Nanobody design against a phage head closure protein

An exposed phenylalanine, lying on a strand amid several glutamates, marked the binding site on the phage head closure protein of Intestinibacter bartlettii. All structures and outcomes described here are unverified computational predictions, not measurements.

Target sequence: MRIDEIELVKKAYKSDKIGNQIEVLEKTTVFCEVKSISRTEFYQAAQSGMKPGAAFIIYLFEYDNQDTVIYNDVEYKVIKTYKINENDIELTCERVIG

Starting nanobody: EVQLVESGGGLVQAGGSLRLSCAASGSTISESTHRWYRQAPGKQRELVASITYKGNTLYVDSVKGRFTISRDNAENTLYLQMNSLKPEDTAVYYCWDQSRYGINNKYWGQGTQVTVSS

Structure prediction before any mutation:
């Protein structure tokens, strides 16, 4: 059982009482394995002008093309996904600075 | 405001069954992800079962085949059917709700005690 958690975030649209479309944020907490968040990689990226990165493994059925991950109050953008097997997907992410 | 009220706990002999309920108000069960957690004396709270708003379920290995998470949209209530109970299942059981939308979208119930005697 995976024991870490991340929030997956994407924009969604709801209808109000009179039929207008309004933009809302959809947030879903999912279980994950943290594959890599390297403090060494973070410092090297900062010195070379590269963005710090992270990788998370989650259950495939929980992924719905979200472009944003929040882990320990740090926001990341999903830059690549890789289906590892029928049950698991890896999200490769970059930290949002700013 | 979302409020969650657990019920159905109690004392049961090993091998027995209980059904826990979690009545929700201020949220719609079918638009939320739910979990049951438990905390035994002297231990950290641990996940037991989860059901996503899409209906996908997960169970920790120690309860697979014995516990079933479910919900009733008409009663806006989450359930945990617990069969073949063991003394190690003794804990306070908490329901947890994550509304699909919103900034602060996670809510806890107050808990219900389950005690399994040998």
């Amino acid at each position: 059982m995976r024991i870490d958690e991340i929030e997956l975030v994407k924009k969604a649209y709801k209808s109000d009482k009179i039929g207008n479309q309004i933009e809302v944020l959809e947030k879903t907490t999912v279980f994950c394995e943290v594959k890599s968040i390297s403090r060494t990689e973070f410092y090297q990226a900062a010195q070379s002008g590269m963005k710090p990165g992270a990788a998370f493994i989650i259950y495939l059925f929980e992924y719905d093309n979200q472009d944003t991950v929040i882990y320990n109050d740090v926001e990341y953008k999903v830059i690549k996904t890789y289906k590892i097997n029928e049950n698991d997907i890896e999200l490769t992410c970059e930290r949002v600075i700013g | 405001e979302v409020q969650l009220v657990e019920s159905g706990g109690g004392l049961v002999q090993a091998g027995g069954s209980l059904r826990l309920s979690c009545a929700a108000s201020g949220s719609t069960i079918s638009e939320s992800t739910h979990r049951w957690y438990r905390q035994a004396p002297g231990k950290q709270r641990e996940l037991v079962a989860s059901i996503t708003y899409k209906g996908n379920t997960l169970y920790v290995d120690s309860v697979k085949g014995r516990f079933t998470i479910s919900r009733d949209n008409a009663e806006n209530t989450l359930y945990l059917q617990m069969n073949s109970l063991k003394p190690e299942d003794t804990a306070v059981y908490y329901c947890w709700d994550q509304s699909r939308y919103g900034i602060n979208n996670k809510y806890w119930g107050q808990g219900t005690q389950v005690t399994v005697s040998s």

Residues are numbered sequentially along each chain, not by an antibody scheme. At the start, the nanobody's CDR3 ran along target residues V24 to T29, its R35 and L47 covered the phenylalanine, target F31, and its CDR2 reached target Y59 and F61. Each trial edited the nanobody and was compared with the parent sequence, the best design up to that point.

The first trial changed S to Y at position 50 in CDR2, where the serine only grazed target F31. The variant was a better predicted binder and became the parent sequence. The tyrosine packed against target F31 and F61 and hydrogen bonded to E62, so it probably gained by filling space that serine could not reach across.

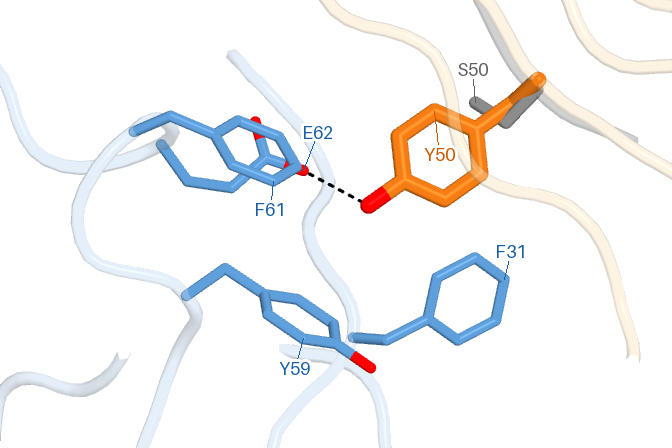
S to Y at position 50 beside target F31, Y59, F61 and E62, with the old side chain gray, the new one orange and target residues blue. The close-ups each come from a single predicted structure, whose polar contacts are dashed; some don't hold up in repeat predictions, and the text doesn't count them.

The next edit was N to R at position 105 in CDR3, replacing a hydrogen bond donor to the backbone of target K27. The modelled interaction got weaker, and the edit was dropped. Arginine found no lasting partner here, so a bond seemed to have been given up for nothing.

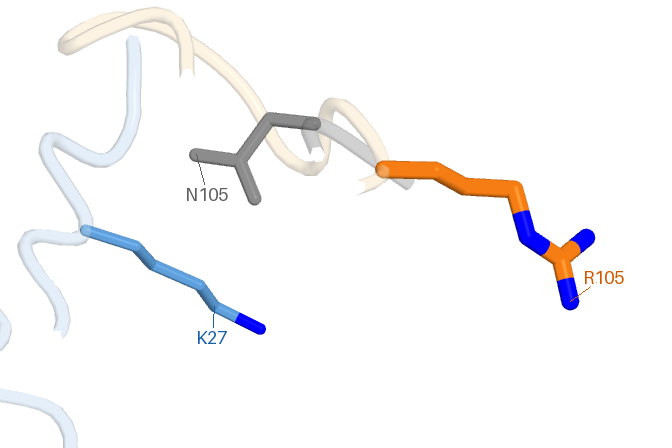
N to R at position 105, with target K27.

N to R at position 105 was then combined with L to V at position 58 and Q to E at position 98. Besides the asparagine's bond to target K27, L58 had touched target M1 and Y59, and Q98 had packed on target T28 and T29 and hydrogen bonded to the latter. This combination ranked higher, and all three edits entered the parent sequence. R105 now formed a salt bridge with target E7, lay against K27 and bonded to its backbone. V58 packed on target Y59 and F61, while E98 kept the bonds to target T29 despite approaching the like-charged E7. The new glutamate may have helped position the arginine, but the trial could not apportion credit.

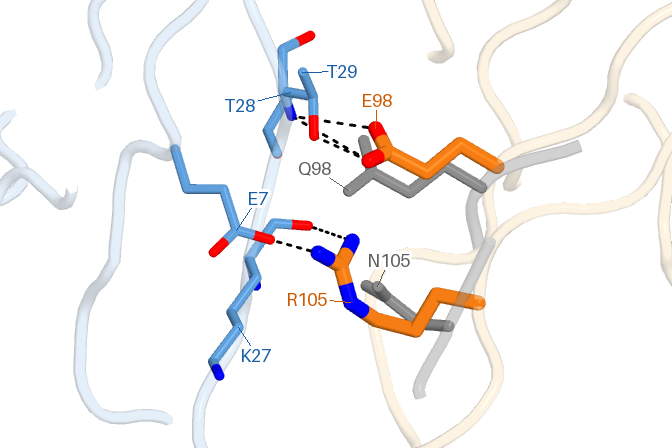
Q to E at position 98 and N to R at position 105, with target E7, K27, T28 and T29.

In CDR2, N to Y at position 56 enlarged a residue resting on target F61. The edit was predicted to be neutral and was not kept. Tyrosine rested on the same ring and apparently found no use for its extra bulk.

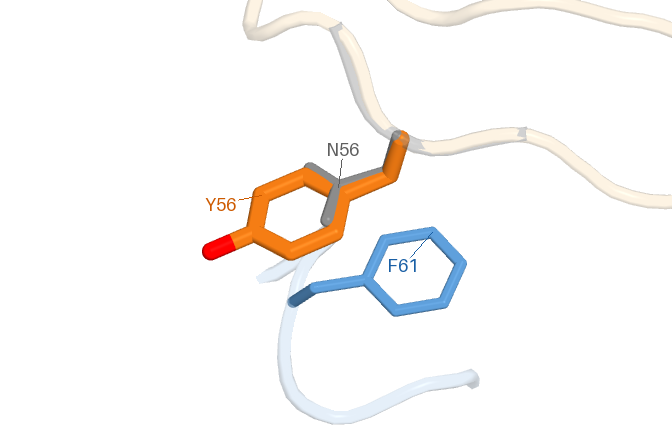
N to Y at position 56, with target F61.

Another trial made Y to T at position 53, V to K at position 58 and Y to V at position 101. Y53 had brushed target E26, T28 and D64, V58 had sat on target Y59 and F61, and Y101 had lain over target V24 and E26, hydrogen bonding to the glutamate. The result was a far poorer predicted binder and was discarded. It could not be placed reliably on the target. A charge against the aromatic patch or the loss of either ring could have been responsible.

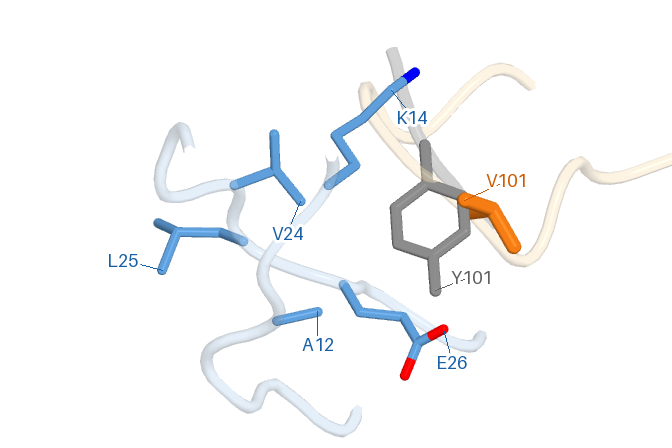
Y to V at position 101, with target A12, K14, V24, L25 and E26.

R to S at position 100 altered a CDR3 residue that packed on target E26, formed a salt bridge with it, and paired backbone to backbone with target K27. This was predicted to destabilize the complex severely, so arginine stayed. No dependable binding arrangement emerged, suggesting that the long, charged side chain helped anchor the loop.

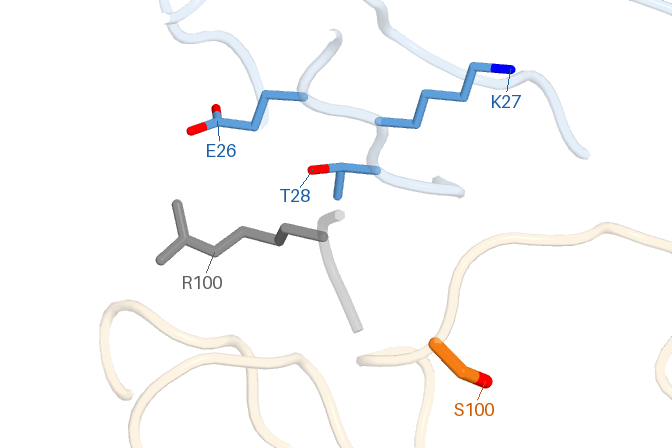
R to S at position 100, laid onto the earlier design's pose, with target E26, K27 and T28.

In CDR1, T to N at position 33 replaced a residue with no consistent target contact. The modelled interaction got stronger, and N33 joined the parent sequence. The asparagine only skimmed target T28, and a few contacts elsewhere disappeared, so the contacts did not explain the gain.

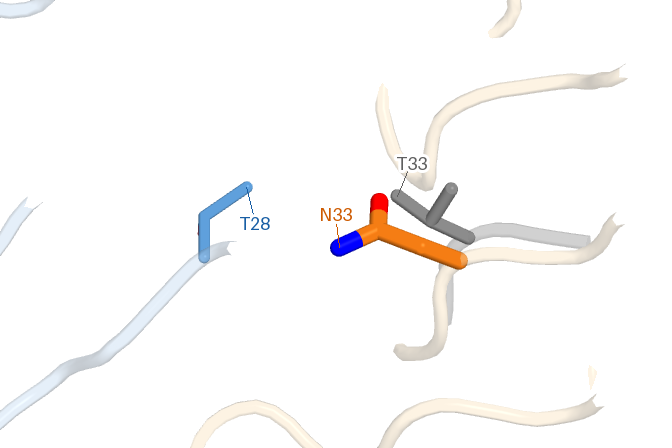
T to N at position 33, with target T28.

The following trial combined N to G at position 33, S to T at position 99 and R to K at position 100. N33 had lightly touched target T28, S99 had lightly touched target K27, and R100 had held target E26 and the K27 backbone. The variant ranked far lower and was set aside. Lysine reproduced the arginine's contacts and threonine the serine's, while glycine made no regular contact and nanobody K106 lost its hydrogen bond to target T29. These small differences hardly accounted for so large a fall.

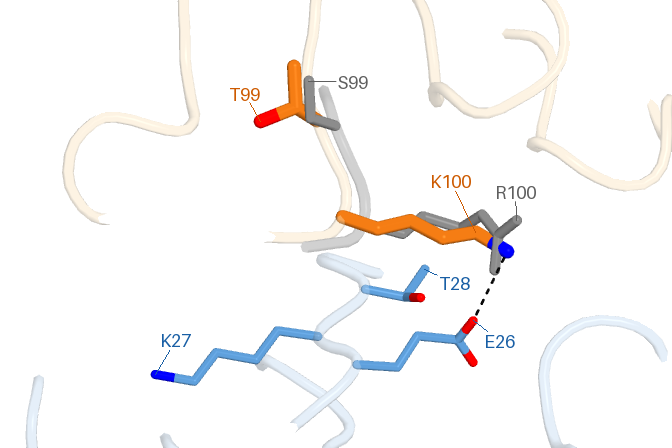
R to K at position 100 and S to T at position 99, with target E26, K27 and T28.

R to N at position 105 restored the original residue in place of the arginine that engaged target E7 and K27. The reversion was predicted to be deleterious and was not adopted. Asparagine scarcely reached either residue, and nanobody K106 traded its bond to target T29 for a salt bridge with E7. Arginine's value thus appeared to depend on its surroundings, possibly on E98.

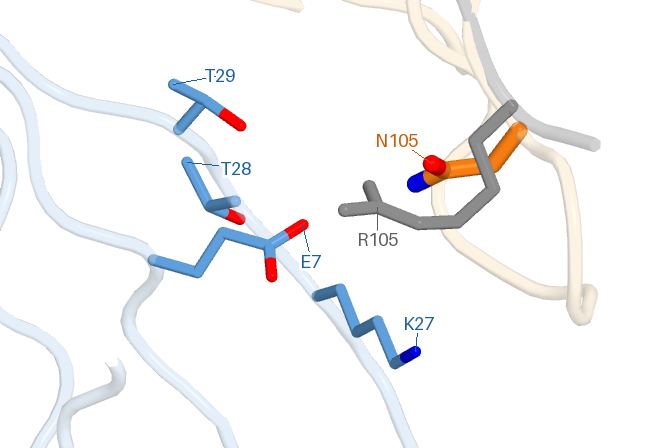
R to N at position 105, with target E7, K27, T28 and T29.

Position 100, whose arginine paired with target E26 and the K27 backbone, was next changed from R to N. This gave a poorer predicted binder, leaving the parent sequence unchanged. The backbone bond survived, but the salt bridge and packing on E26 were gone, which probably outweighed new polar contacts elsewhere, including one between nanobody E31 and target K14. Why asparagine cost less than serine was unclear.

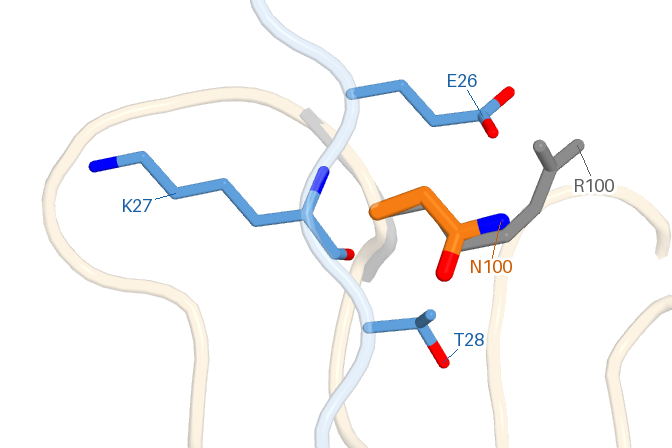
R to N at position 100, with target E26, K27 and T28.

V to I at position 58, S to T at position 99 and Y to N at position 101 were tried together. The valine had packed on target Y59 and F61, the serine had grazed target K27, and the tyrosine had covered target V24 and E26. The set was predicted to destabilize the complex and was rejected. I58 and T99 matched their predecessors' contacts, whereas N101 merely brushed target L25, and nanobody K106 let go of target T29. Losing the ring was a plausible cause, though it was not isolated.

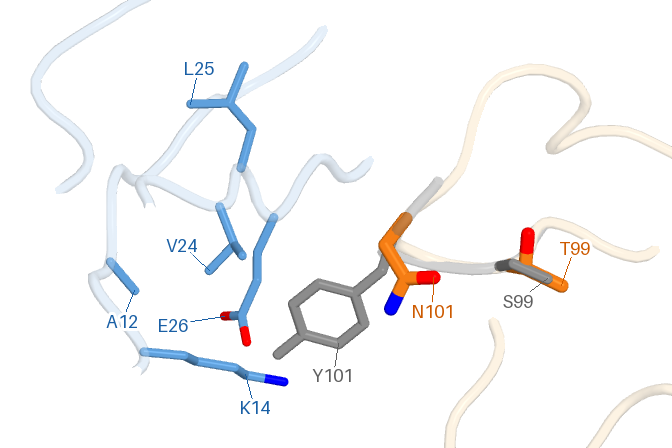
Y to N at position 101 and S to T at position 99, with target A12, K14, V24, L25 and E26.

Y to F at position 101 removed just the hydroxyl from the ring lying on target V24 and E26. The variant ranked about level with the parent sequence, which was retained. Phenylalanine packed on both residues and on target K14 and L25, suggesting that the ring mattered more than its hydroxyl.

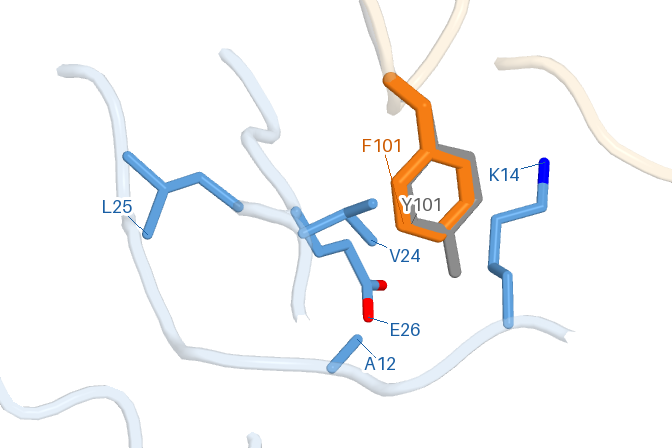
Y to F at position 101, with target A12, K14, V24, L25 and E26.

A further trial made N to S at position 33, Y to S at position 50 and R to N at position 105. N33 had been just in reach of target T28, Y50 had contacted target F31 and E62, and R105 had engaged target E7 and K27. The modelled interaction got much weaker, and none of the edits was kept. All three replacements made faint contact at most. The fall exceeded that from the edit at 105 alone, so one or both serines probably added to it.

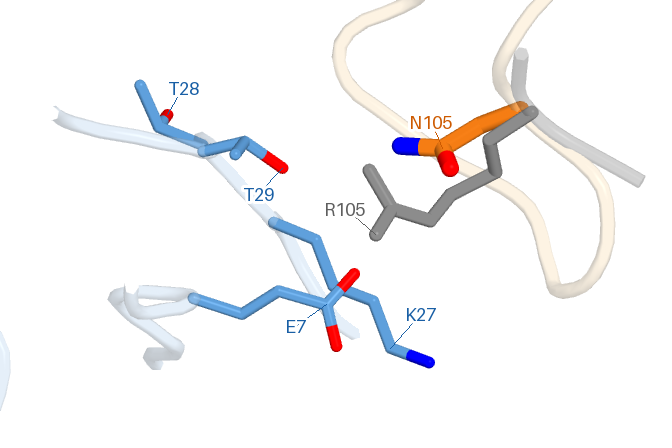
R to N at position 105, with target E7, K27, T28 and T29.

Y to F at position 53 modified a CDR2 ring in glancing contact with target E26, T28 and D64. Predicted binding was essentially unchanged, and tyrosine remained. Phenylalanine only grazed target E26, consistent with a peripheral position where the hydroxyl did little.

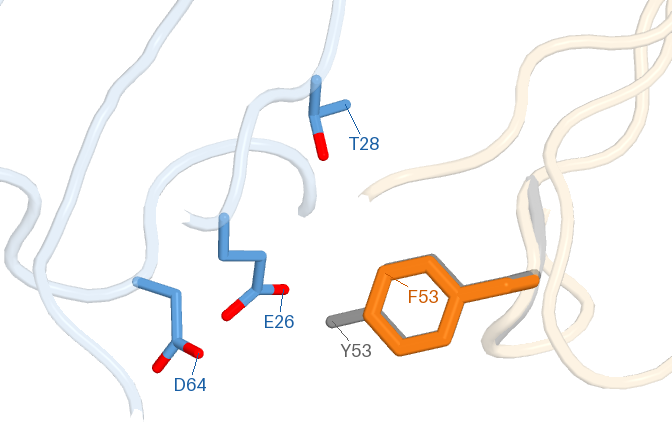
Y to F at position 53, with target E26, T28 and D64.

Y to S at position 50, E to Q at position 98 and R to N at position 105 brought back three starting residues. Y50 had met target F31 and E62, E98 target T28 and T29, and R105 target E7 and K27. Together the edits were predicted to be strongly deleterious, and they were discarded. Q98 kept the threonine contacts and N105 bonded to the target K27 backbone, but S50 had no steady partner. Relieving the like-charge pairing with target E7 apparently could not offset losing the tyrosine and arginine.

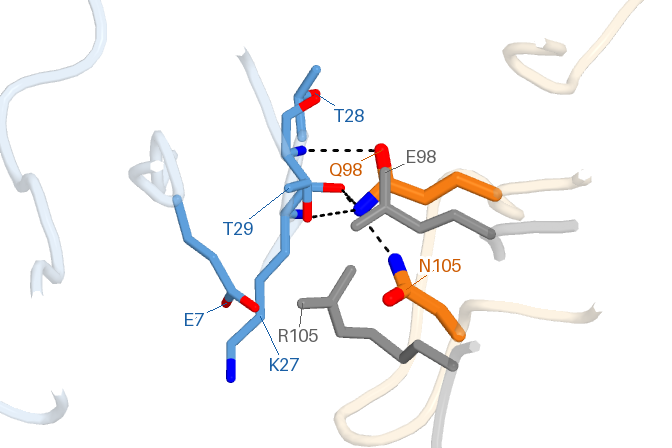
E to Q at position 98 and R to N at position 105, with target E7, K27, T28 and T29.

N to Y at position 33 put a ring in place of the asparagine that skimmed target T28. The variant ranked far lower and was not carried forward. Tyrosine both packed on and hydrogen bonded to T28, so lost contacts were not the explanation. Its bulk may have disturbed the neighbouring loops.

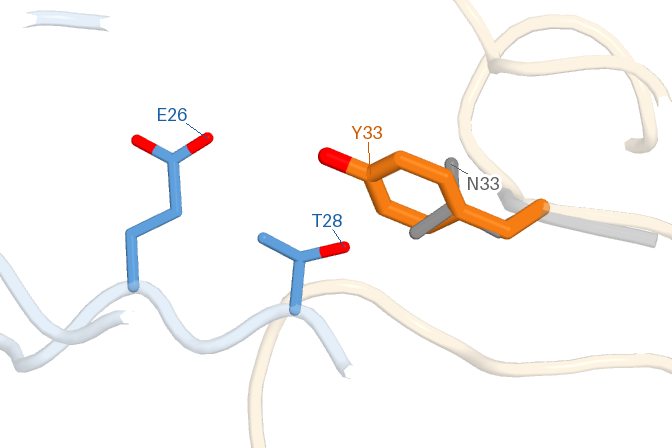
N to Y at position 33, with target E26 and T28.

The best design carried N33, Y50, V58, E98 and R105. It was a far better predicted binder than the starting nanobody, with a confidently modelled interface.

Final nanobody: EVQLVESGGGLVQAGGSLRLSCAASGSTISESNHRWYRQAPGKQRELVAYITYKGNTVYVDSVKGRFTISRDNAENTLYLQMNSLKPEDTAVYYCWDESRYGINRKYWGQGTQVTVSS

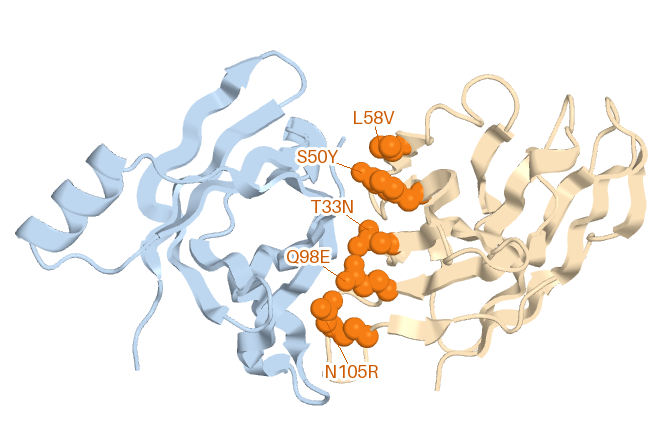
The whole final complex, with the target pale blue, the nanobody pale orange and the side chains that differ from the start as orange spheres.

Overall, the predictions favored a binder that covered the target's aromatic residues and met its glutamates with arginines. On the aromatic side, nanobody R35, L47 and Y50 surrounded target F31, with R35 also pairing with E5 and Y50 bonding to E62, while nanobody N56 and V58 covered the patch formed by target Y59 and F61. In CDR3, the predictions favored R100 against target E26, either Y or F at 101 over target V24, and R105 against target E7 when accompanied by V58 and E98. Nanobody E98 and K106 supplied hydrogen bonds to target T29. Asparagine was preferred at nanobody position 33, although it made little contact. The choices to avoid were a short, uncharged residue at 100, tyrosine at 33, serine at 50 and, less certainly, a non-aromatic residue at 101.